Interviewer: The target is the HTH-type transcriptional regulator yhjB from Alphaproteobacteria: MLDQVVESWHHPVELHPVMPKPVAGLTVSQERVALLTERQKDVMRMLADGLINKQIAHRLDISVATVKTHIAAAVRRMRAKNRIHAVAMLIRAEGGC

The starting nanobody, numbered sequentially along its chain, is: EVQLVESGGGVVQPGGSLRLSCAASGFTILTNYWYWYRQAAGIERELIARIISPSGIYYVDSVKGRFTISRDNSENTMYLQMNSLRAEDTGLYYCAKWEVDHEPLRLTLIWGQGTLVTVSS

Computed backbone of the complex, before any changes:
């Protein structure tokens, strides 16, 4: 392949520097993900798959408004800074060691 | 350096089968999110299957029931068993995985080079 394509929402998200937390990243991510309902996890996994809200709504047979509500609740429960941060936490938590 | 290497593509008749492999190497943290994408000529890459070990399997409708995604953690390898192949399955097949960096926080989707599948009579 002549070009390697990075995913559609694939821009690196650069957060302001945060004081390093020894090992807390993995443990914190797992603890925060454990607070999500199964529906919230499903929605966040679809975000990780690159789906937009409308596609998620269609796949789950729910409204876009309900998808937005699930995302907002998931972000809040995870104490994430934004939805990209929440997705990153989910990927790490579900990535094992 | 992180690498994904696909193999198993080839030429096959309609109704035939192929098994694709994707071997991962060089990852510092191996995430459980593994993807297969497909790209036909002139069309955008399409996500066709995803596995999050052990419970998170997704298939696009057009391949559901015909394709089976699986992985072998001991070999850091993912597979796609493709049965009942059709002409419209022709294309380049890519595996992909997320790489997540800590500081700064970055999500990067790592791609293999692709393996060609041609379904023709």
């Amino acid at each position: 392949m002549l070009d390697q394509v990075v995913e559609s929402w694939h821009h690196p998200v650069e957060l302001h520097p945060v004081m390093p937390k020894p090992v807390a990243g993995l443990t914190v991510s797992q603890e925060r993900v454990a607070l999500l309902t199964e529906r919230q996890k499903d929605v966040m996994r679809m975000l990780a798959d690159g789906l937009i809200n409308k596609q998620i709504a269609h796949r789950l047979d729910i409204s876009v408004a309900t998808v937005k509500t699930h995302i907002a609740a998931a972000v809040r429960r995870m104490r994430a800074k934004n939805r990209i941060h929440a997705v990153a936490m989910l990927i790490r938590a579900e990535g094992g060691c | 350096e992180v690498q994904l290497v696909e193999s198993g593509g080839g030429v096959v008749q309609p109704g035939g089968s192929l098994r694709l492999s994707c071997a991962a190497s060089g990852f510092t943290i191996l995430t459980n999110y593994w993807y297969w994408y497909r790209q036909a000529a002139g069309i955008e890459r399409e996500l066709i299957a995803r596995i999050i070990s052990p419970s998170g399997i997704y298939y696009v409708d057009s391949v559901k029931g015909r394709f089976t995604i699986s992985r072998d953690n001991s070999e850091n390898t993912m597979y796609l068993q493709m049965n009942s192949l059709r002409a419209e399955d022709t294309g380049l097949y890519y595996c992909a995985k997320w790489e997540v960096d800590h500081e700064p926080l970055r999500l990067t989707l790592i791609w293999g080079q692709g393996t060609l599948v041609t379904v023709s009579s």

Designer: Every structure and outcome here is a computed prediction, untested by experiment.

Interviewer: What's the effect of W98V with P104T on binding?

Designer: Strongly negative, by prediction. In CDR3, W98 hydrogen-bonds to the target's A48 backbone and rests against its I91, while P104 has no stable contact. The mutant cannot be placed reliably. Losing the tryptophan is the likelier cause, though the mutations come together.

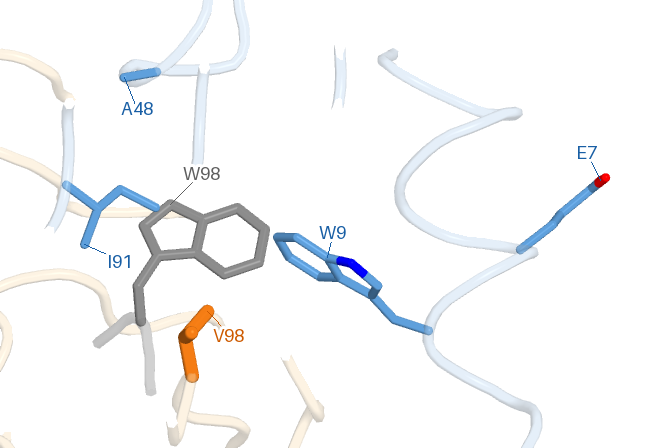
W98V near target A48 and I91, with the old side chain gray, the new one orange and target residues blue. These views use one predicted model apiece and draw its polar contacts as dashes; the text goes by what most predictions agree on, which may be fewer bonds.

Interviewer: Do L30S and N32S make the starting design a better binder?

Designer: Yes, they are predicted to, and this becomes the current lead. In CDR1, L30 only grazes target G95, and S30 has no lasting contact. N32 hydrogen-bonds to the target's E94 backbone and lies against E94 and G95, whereas S32 just brushes G95. The binder shifts, but these contacts don't explain the gain.

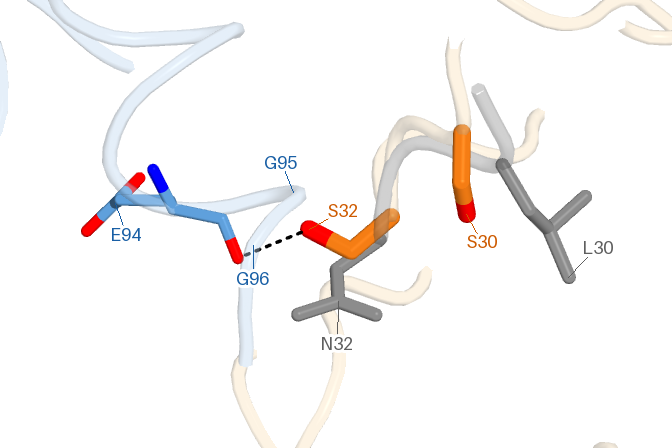
L30S and N32S beside target E94, G95 and G96.

Interviewer: Is W98Q likely to gain or lose affinity against that lead?

Designer: Likely to lose a great deal. No dependable binding arrangement emerges, and this time position 98 alone is responsible. Glutamine can donate a hydrogen bond, but probably cannot both reach the target's A48 backbone and cover its I91 as the indole ring does.

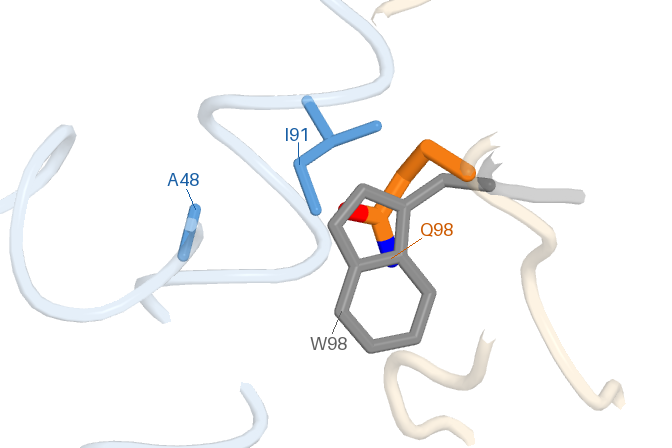
W98Q overlaid on the earlier pose, with target A48 and I91.

Interviewer: How do R50L and Y58D affect binding?

Designer: Very negatively in the model, which finds no convincing fit. In CDR2, R50 forms a salt bridge with target D49, and Y58 hydrogen-bonds to and lies against target R59. Leucine removes the charge and aspartate the ring; either loss could matter.

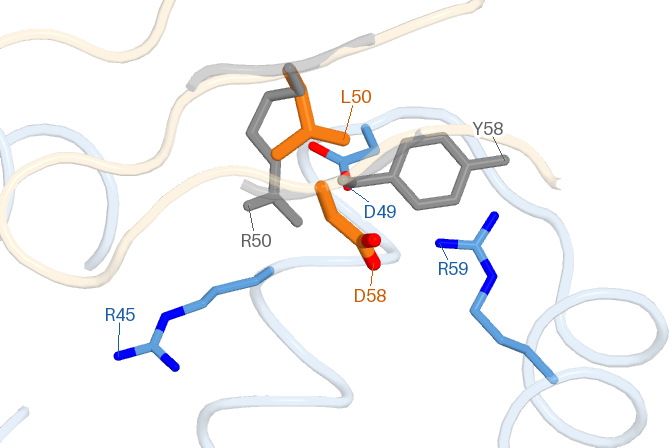
R50L and Y58D overlaid on the earlier pose, with target R45, D49 and R59.

Interviewer: Do S32G and L105I improve the binder?

Designer: No, it is predicted to be about the same, so the lead stays. G32 skims target E94 and G95, little more than serine does. In CDR3, L105 sits against target H85 and A88, which isoleucine only grazes. The binder moves and its W98 meets target W9, perhaps compensating.

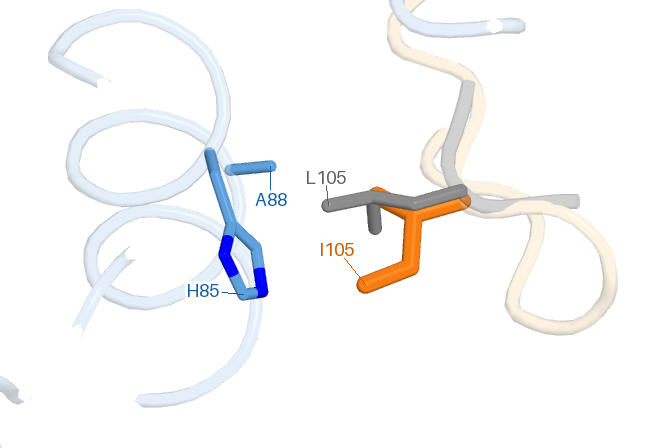
L105I near target H85 and A88, with the old binder overlaid on the new pose.

Interviewer: Would Y58R gain or lose affinity?

Designer: Likely lose it. Tyrosine's hydrogen bond and packing with target R59 give way to two positive charges close together, which presumably repel. The binder shifts, and its framework L47 comes away from target D49.

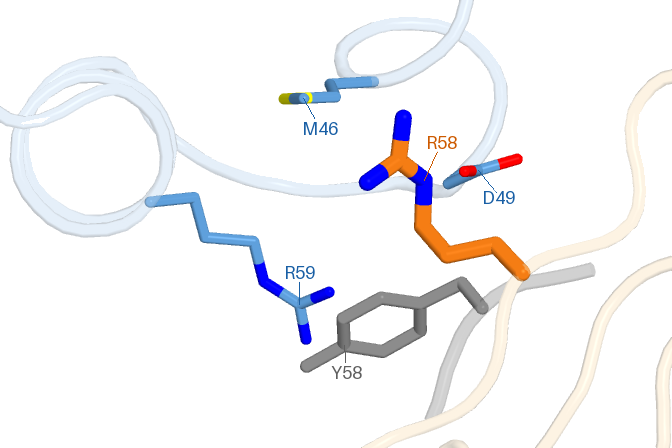
Y58R with target M46, D49 and R59.

Interviewer: What's the effect of V100W with H102E?

Designer: Negative, as modelled. In CDR3, V100 rests on target I91, while tryptophan lies on R92 instead. E102 makes a salt bridge to that arginine, replacing histidine's hydrogen bond and packing. As the binder moves, W98 gains target W9 but L105 loses target A88. The new charge pair may not repay the lost nonpolar contacts.

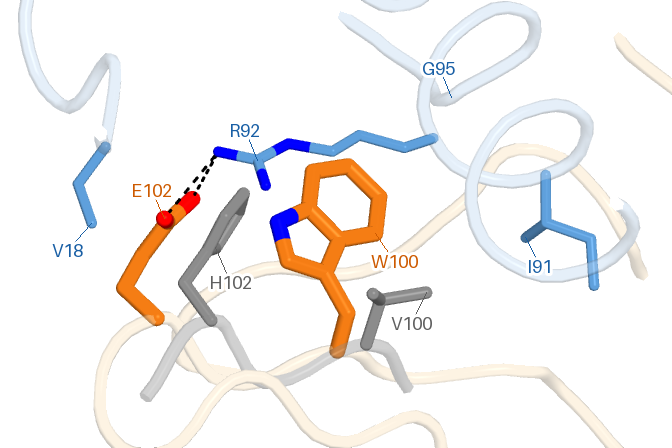
V100W and H102E near target I91 and R92, with the old binder overlaid on the new pose.

Interviewer: Do I29S and G56H make a better binder?

Designer: Yes, according to the prediction, and both join the current lead. Position 29 in CDR1 has no stable contact either way. Neither does G56 in CDR2, but in the shifted complex histidine lies against target R45 and hydrogen-bonds to it. That plausibly explains the gain, although neither mutation is tested alone.

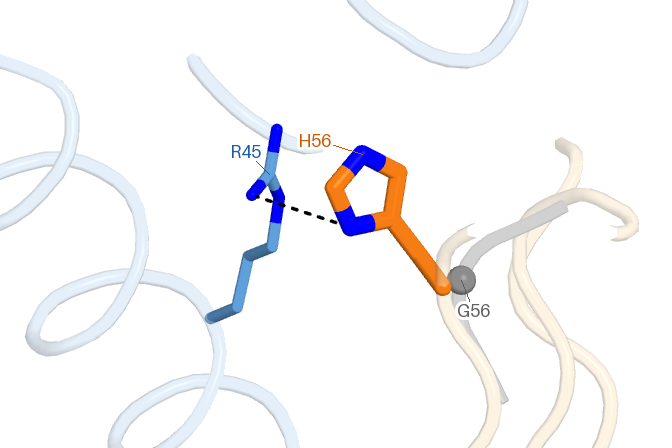
G56H beside target R45, with the old binder overlaid on the new pose.

Interviewer: Is affinity likely to rise or fall with Y58Q and I110N?

Designer: Likely to fall sharply, with no reliable placement. Glutamine removes the ring that meets target R59, consistent with a preference for tyrosine there. I110 in CDR3 has no lasting target contact, but replacing it might disturb the loop.

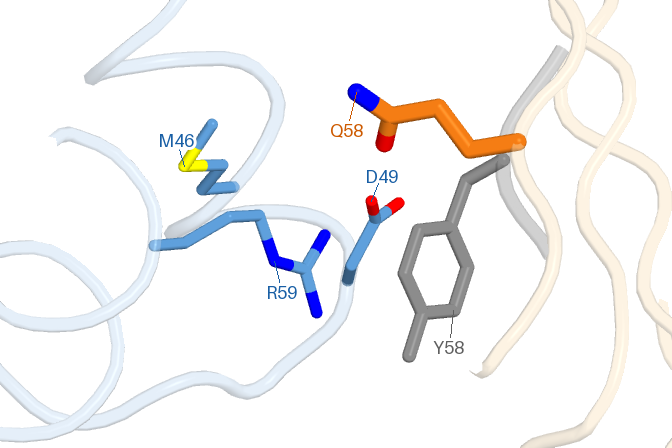
Y58Q overlaid on the earlier pose, with target M46, D49 and R59.

Interviewer: What do R50H and P104M do to binding?

Designer: The predicted effect is strongly negative, and the binder's position becomes uncertain. Histidine is shorter than arginine and mostly neutral, so it probably cannot keep the salt bridge to target D49. Binder P104 makes no stable contact, though it could help shape CDR3.

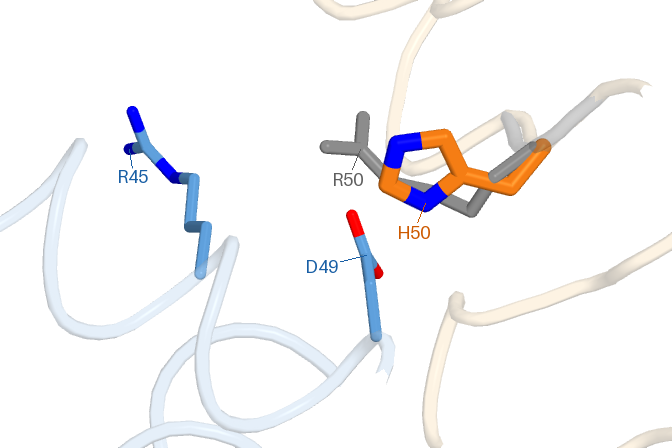
R50H overlaid on the earlier pose, with target R45 and D49.

Interviewer: Is the mutant with Y33Q and R50N a better binder?

Designer: No, it is predicted to be far worse, without a trustworthy fit. Y33 in CDR1 contacts target A48, I91 and E94 and hydrogen-bonds to E94. Glutamine lacks that broad ring, and N50 lacks the charge to pair with target D49. Their shares of the loss can't be separated.

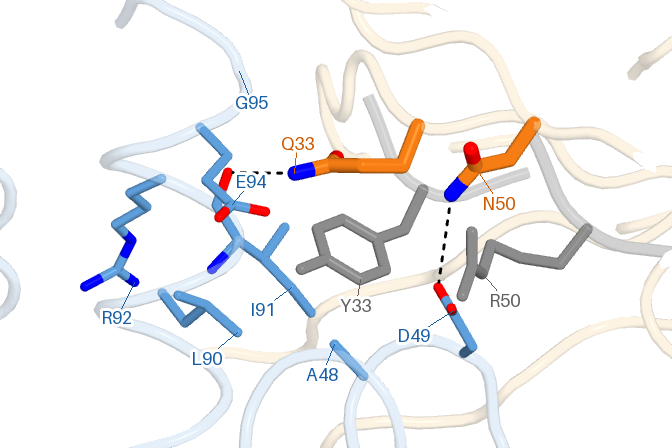
Y33Q and R50N with target A48, D49, I91 and E94.

Interviewer: Should T31F gain or lose affinity?

Designer: It is expected to lose. T31 in CDR1 sits against target I91, while phenylalanine lies on G95 instead. Binder Y33 picks up target R45 but stops packing against E94. The ring may be too bulky for threonine's place, displacing the binder.

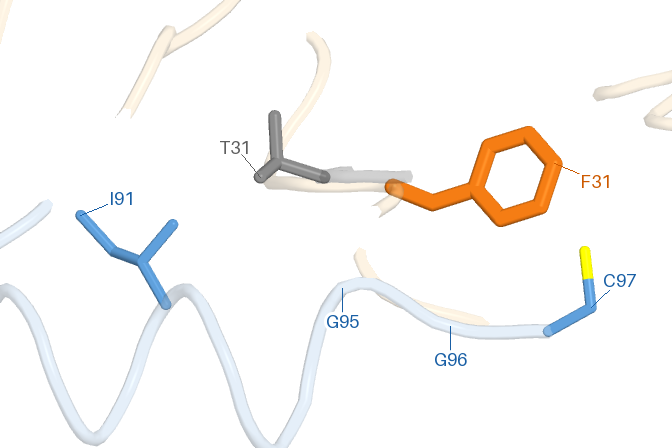
T31F near target I91 and G95.

Interviewer: What's the effect of S32N with H56F?

Designer: Negative, in the prediction. In the current lead, S32 now hydrogen-bonds to the target's E94 backbone; asparagine keeps that bond and adds contact with E94 and G95. F56 still lies against target R45 but cannot hydrogen-bond to it. That loss may matter, though the binder also moves and the return of N32 could contribute.

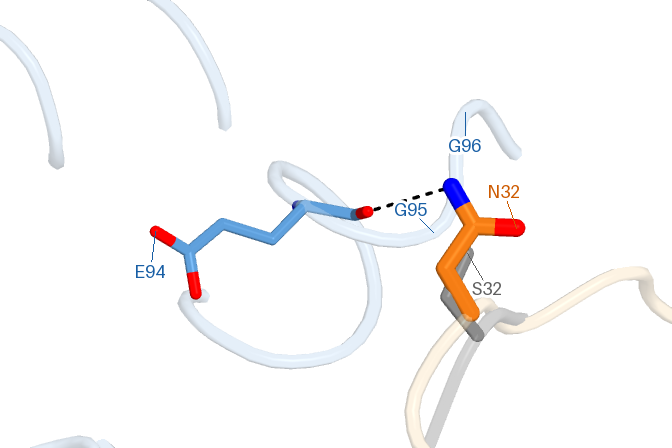
S32N beside target E94, G95 and G96.

Interviewer: Does I52T improve binding?

Designer: No, predicted binding is far worse. I52 in CDR2 leans on target R45, whereas threonine only brushes E94 and G95. The binder resettles, with Y33 gaining target L90 and L105 gaining H85, but R50 loses its packing against target D49. Isoleucine's nonpolar bulk seems to keep CDR2 seated.

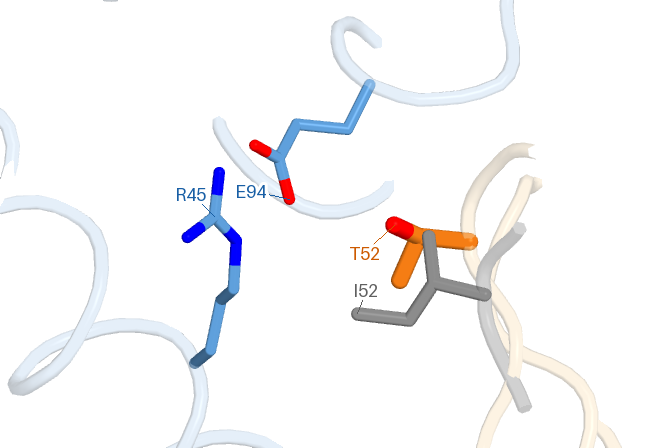
I52T with target R45 and E94.

Interviewer: Is H102V likely to gain or lose affinity?

Designer: Likely to gain a lot, and it becomes the current lead. Histidine hydrogen-bonds to target R92, while valine nestles against A88, M89 and R92. In the shifted complex, binder V100 adds contact with target A88 and a backbone hydrogen bond to R92. Binder L105 gains target H85, though L107 leaves I91. A compact nonpolar side chain apparently lets CDR3 fit this helix more closely.

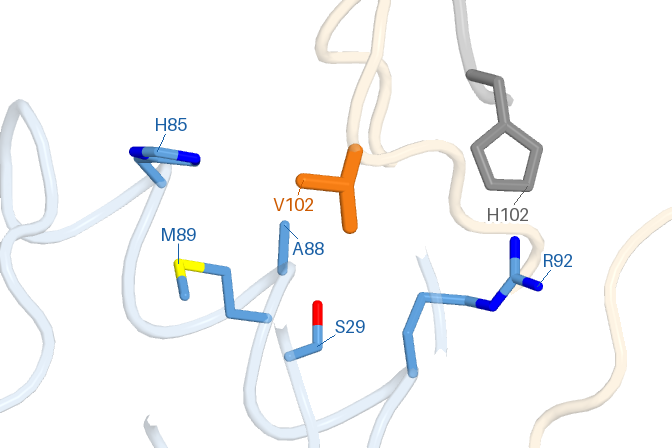
H102V near target A88, M89 and R92, with the old binder overlaid on the new pose.

Interviewer: How do S30Q and W98V affect binding?

Designer: Very negatively, as computed. The lead's S30 hydrogen-bonds to the target's G95 backbone, while glutamine merely grazes that residue. V98 still touches target I91 but loses the bond to A48. The binder moves, costing V100 its bond to target R92 and V102 its contacts with target A88 and M89. This again suggests that 98 needs more than hydrophobicity, although S30Q may share the blame.

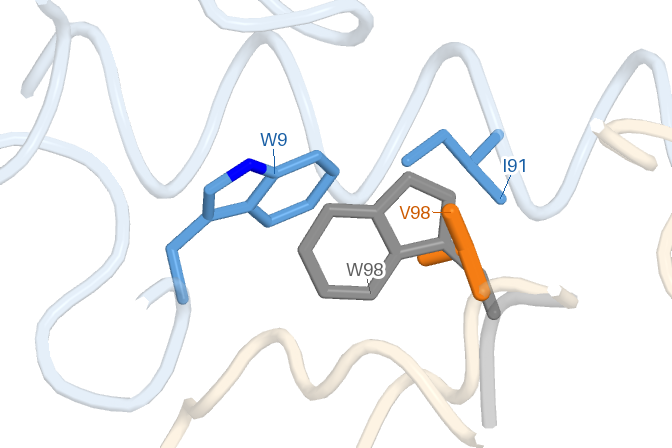
W98V near target W9 and I91, with the old binder overlaid on the new pose.

Interviewer: Does I52N make a better binder?

Designer: No, a far worse one by prediction. Isoleucine here lies against target R45 and E94. Asparagine trades that for a hydrogen bond to E94, and the binder shifts, bringing L105 onto target I84. As with threonine, a polar group seems a poor substitute for nonpolar packing.

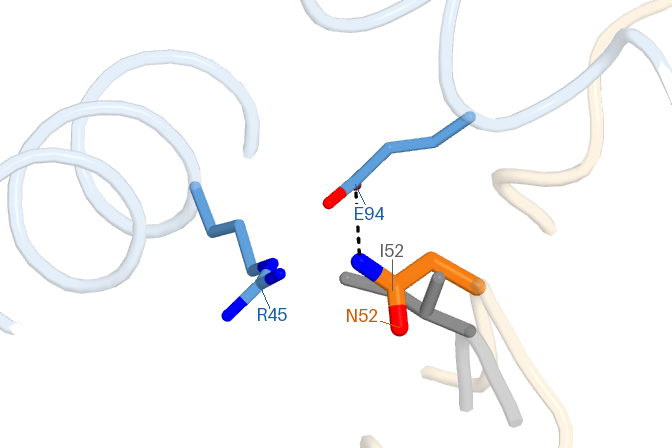
I52N with target R45 and E94.

Interviewer: Which design comes out best overall?

Designer: The one carrying I29S, L30S, N32S, G56H and H102V. It is predicted to be far better than the start, with a confidently modelled interface: EVQLVESGGGVVQPGGSLRLSCAASGFTSSTSYWYWYRQAAGIERELIARIISPSHIYYVDSVKGRFTISRDNSENTMYLQMNSLRAEDTGLYYCAKWEVDVEPLRLTLIWGQGTLVTVSS

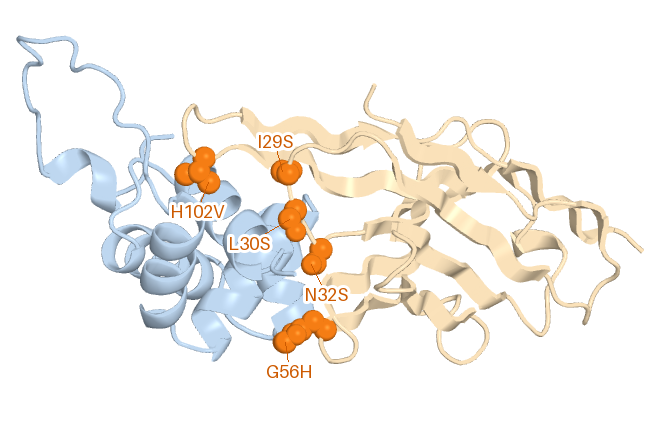
The final complex, with the target pale blue, the binder pale orange and side chains that differ from the start as orange spheres.

Interviewer: What does this target want from a binder?

Designer: The predictions favor aromatic side chains that both pack and hydrogen-bond around target A48, D49, I91 and E94, supplied by binder Y33, Y35 and W98. In CDR2, they favor arginine at 50 for target D49, nonpolar isoleucine at 52 and hydrogen-bonding histidine at 56 for target R45, and tyrosine at 58 for target R59. The evidence at 50 and 56 comes only from paired mutations.

Along the target helix from I84 to R92, they favor aliphatic CDR3 residues: compact valines at 100 and 102 and leucines at 105 and 107, with binder D101 pairing with target R92. CDR1 fares best with small residues from 29 to 32.

They argue against shrinking binder W98, removing the charge at 50, making 52 polar, putting a positive charge at 58, or placing large rings at 31 and possibly 100. In these models, a new hydrogen bond or salt bridge is no guarantee of improvement when it costs nonpolar packing.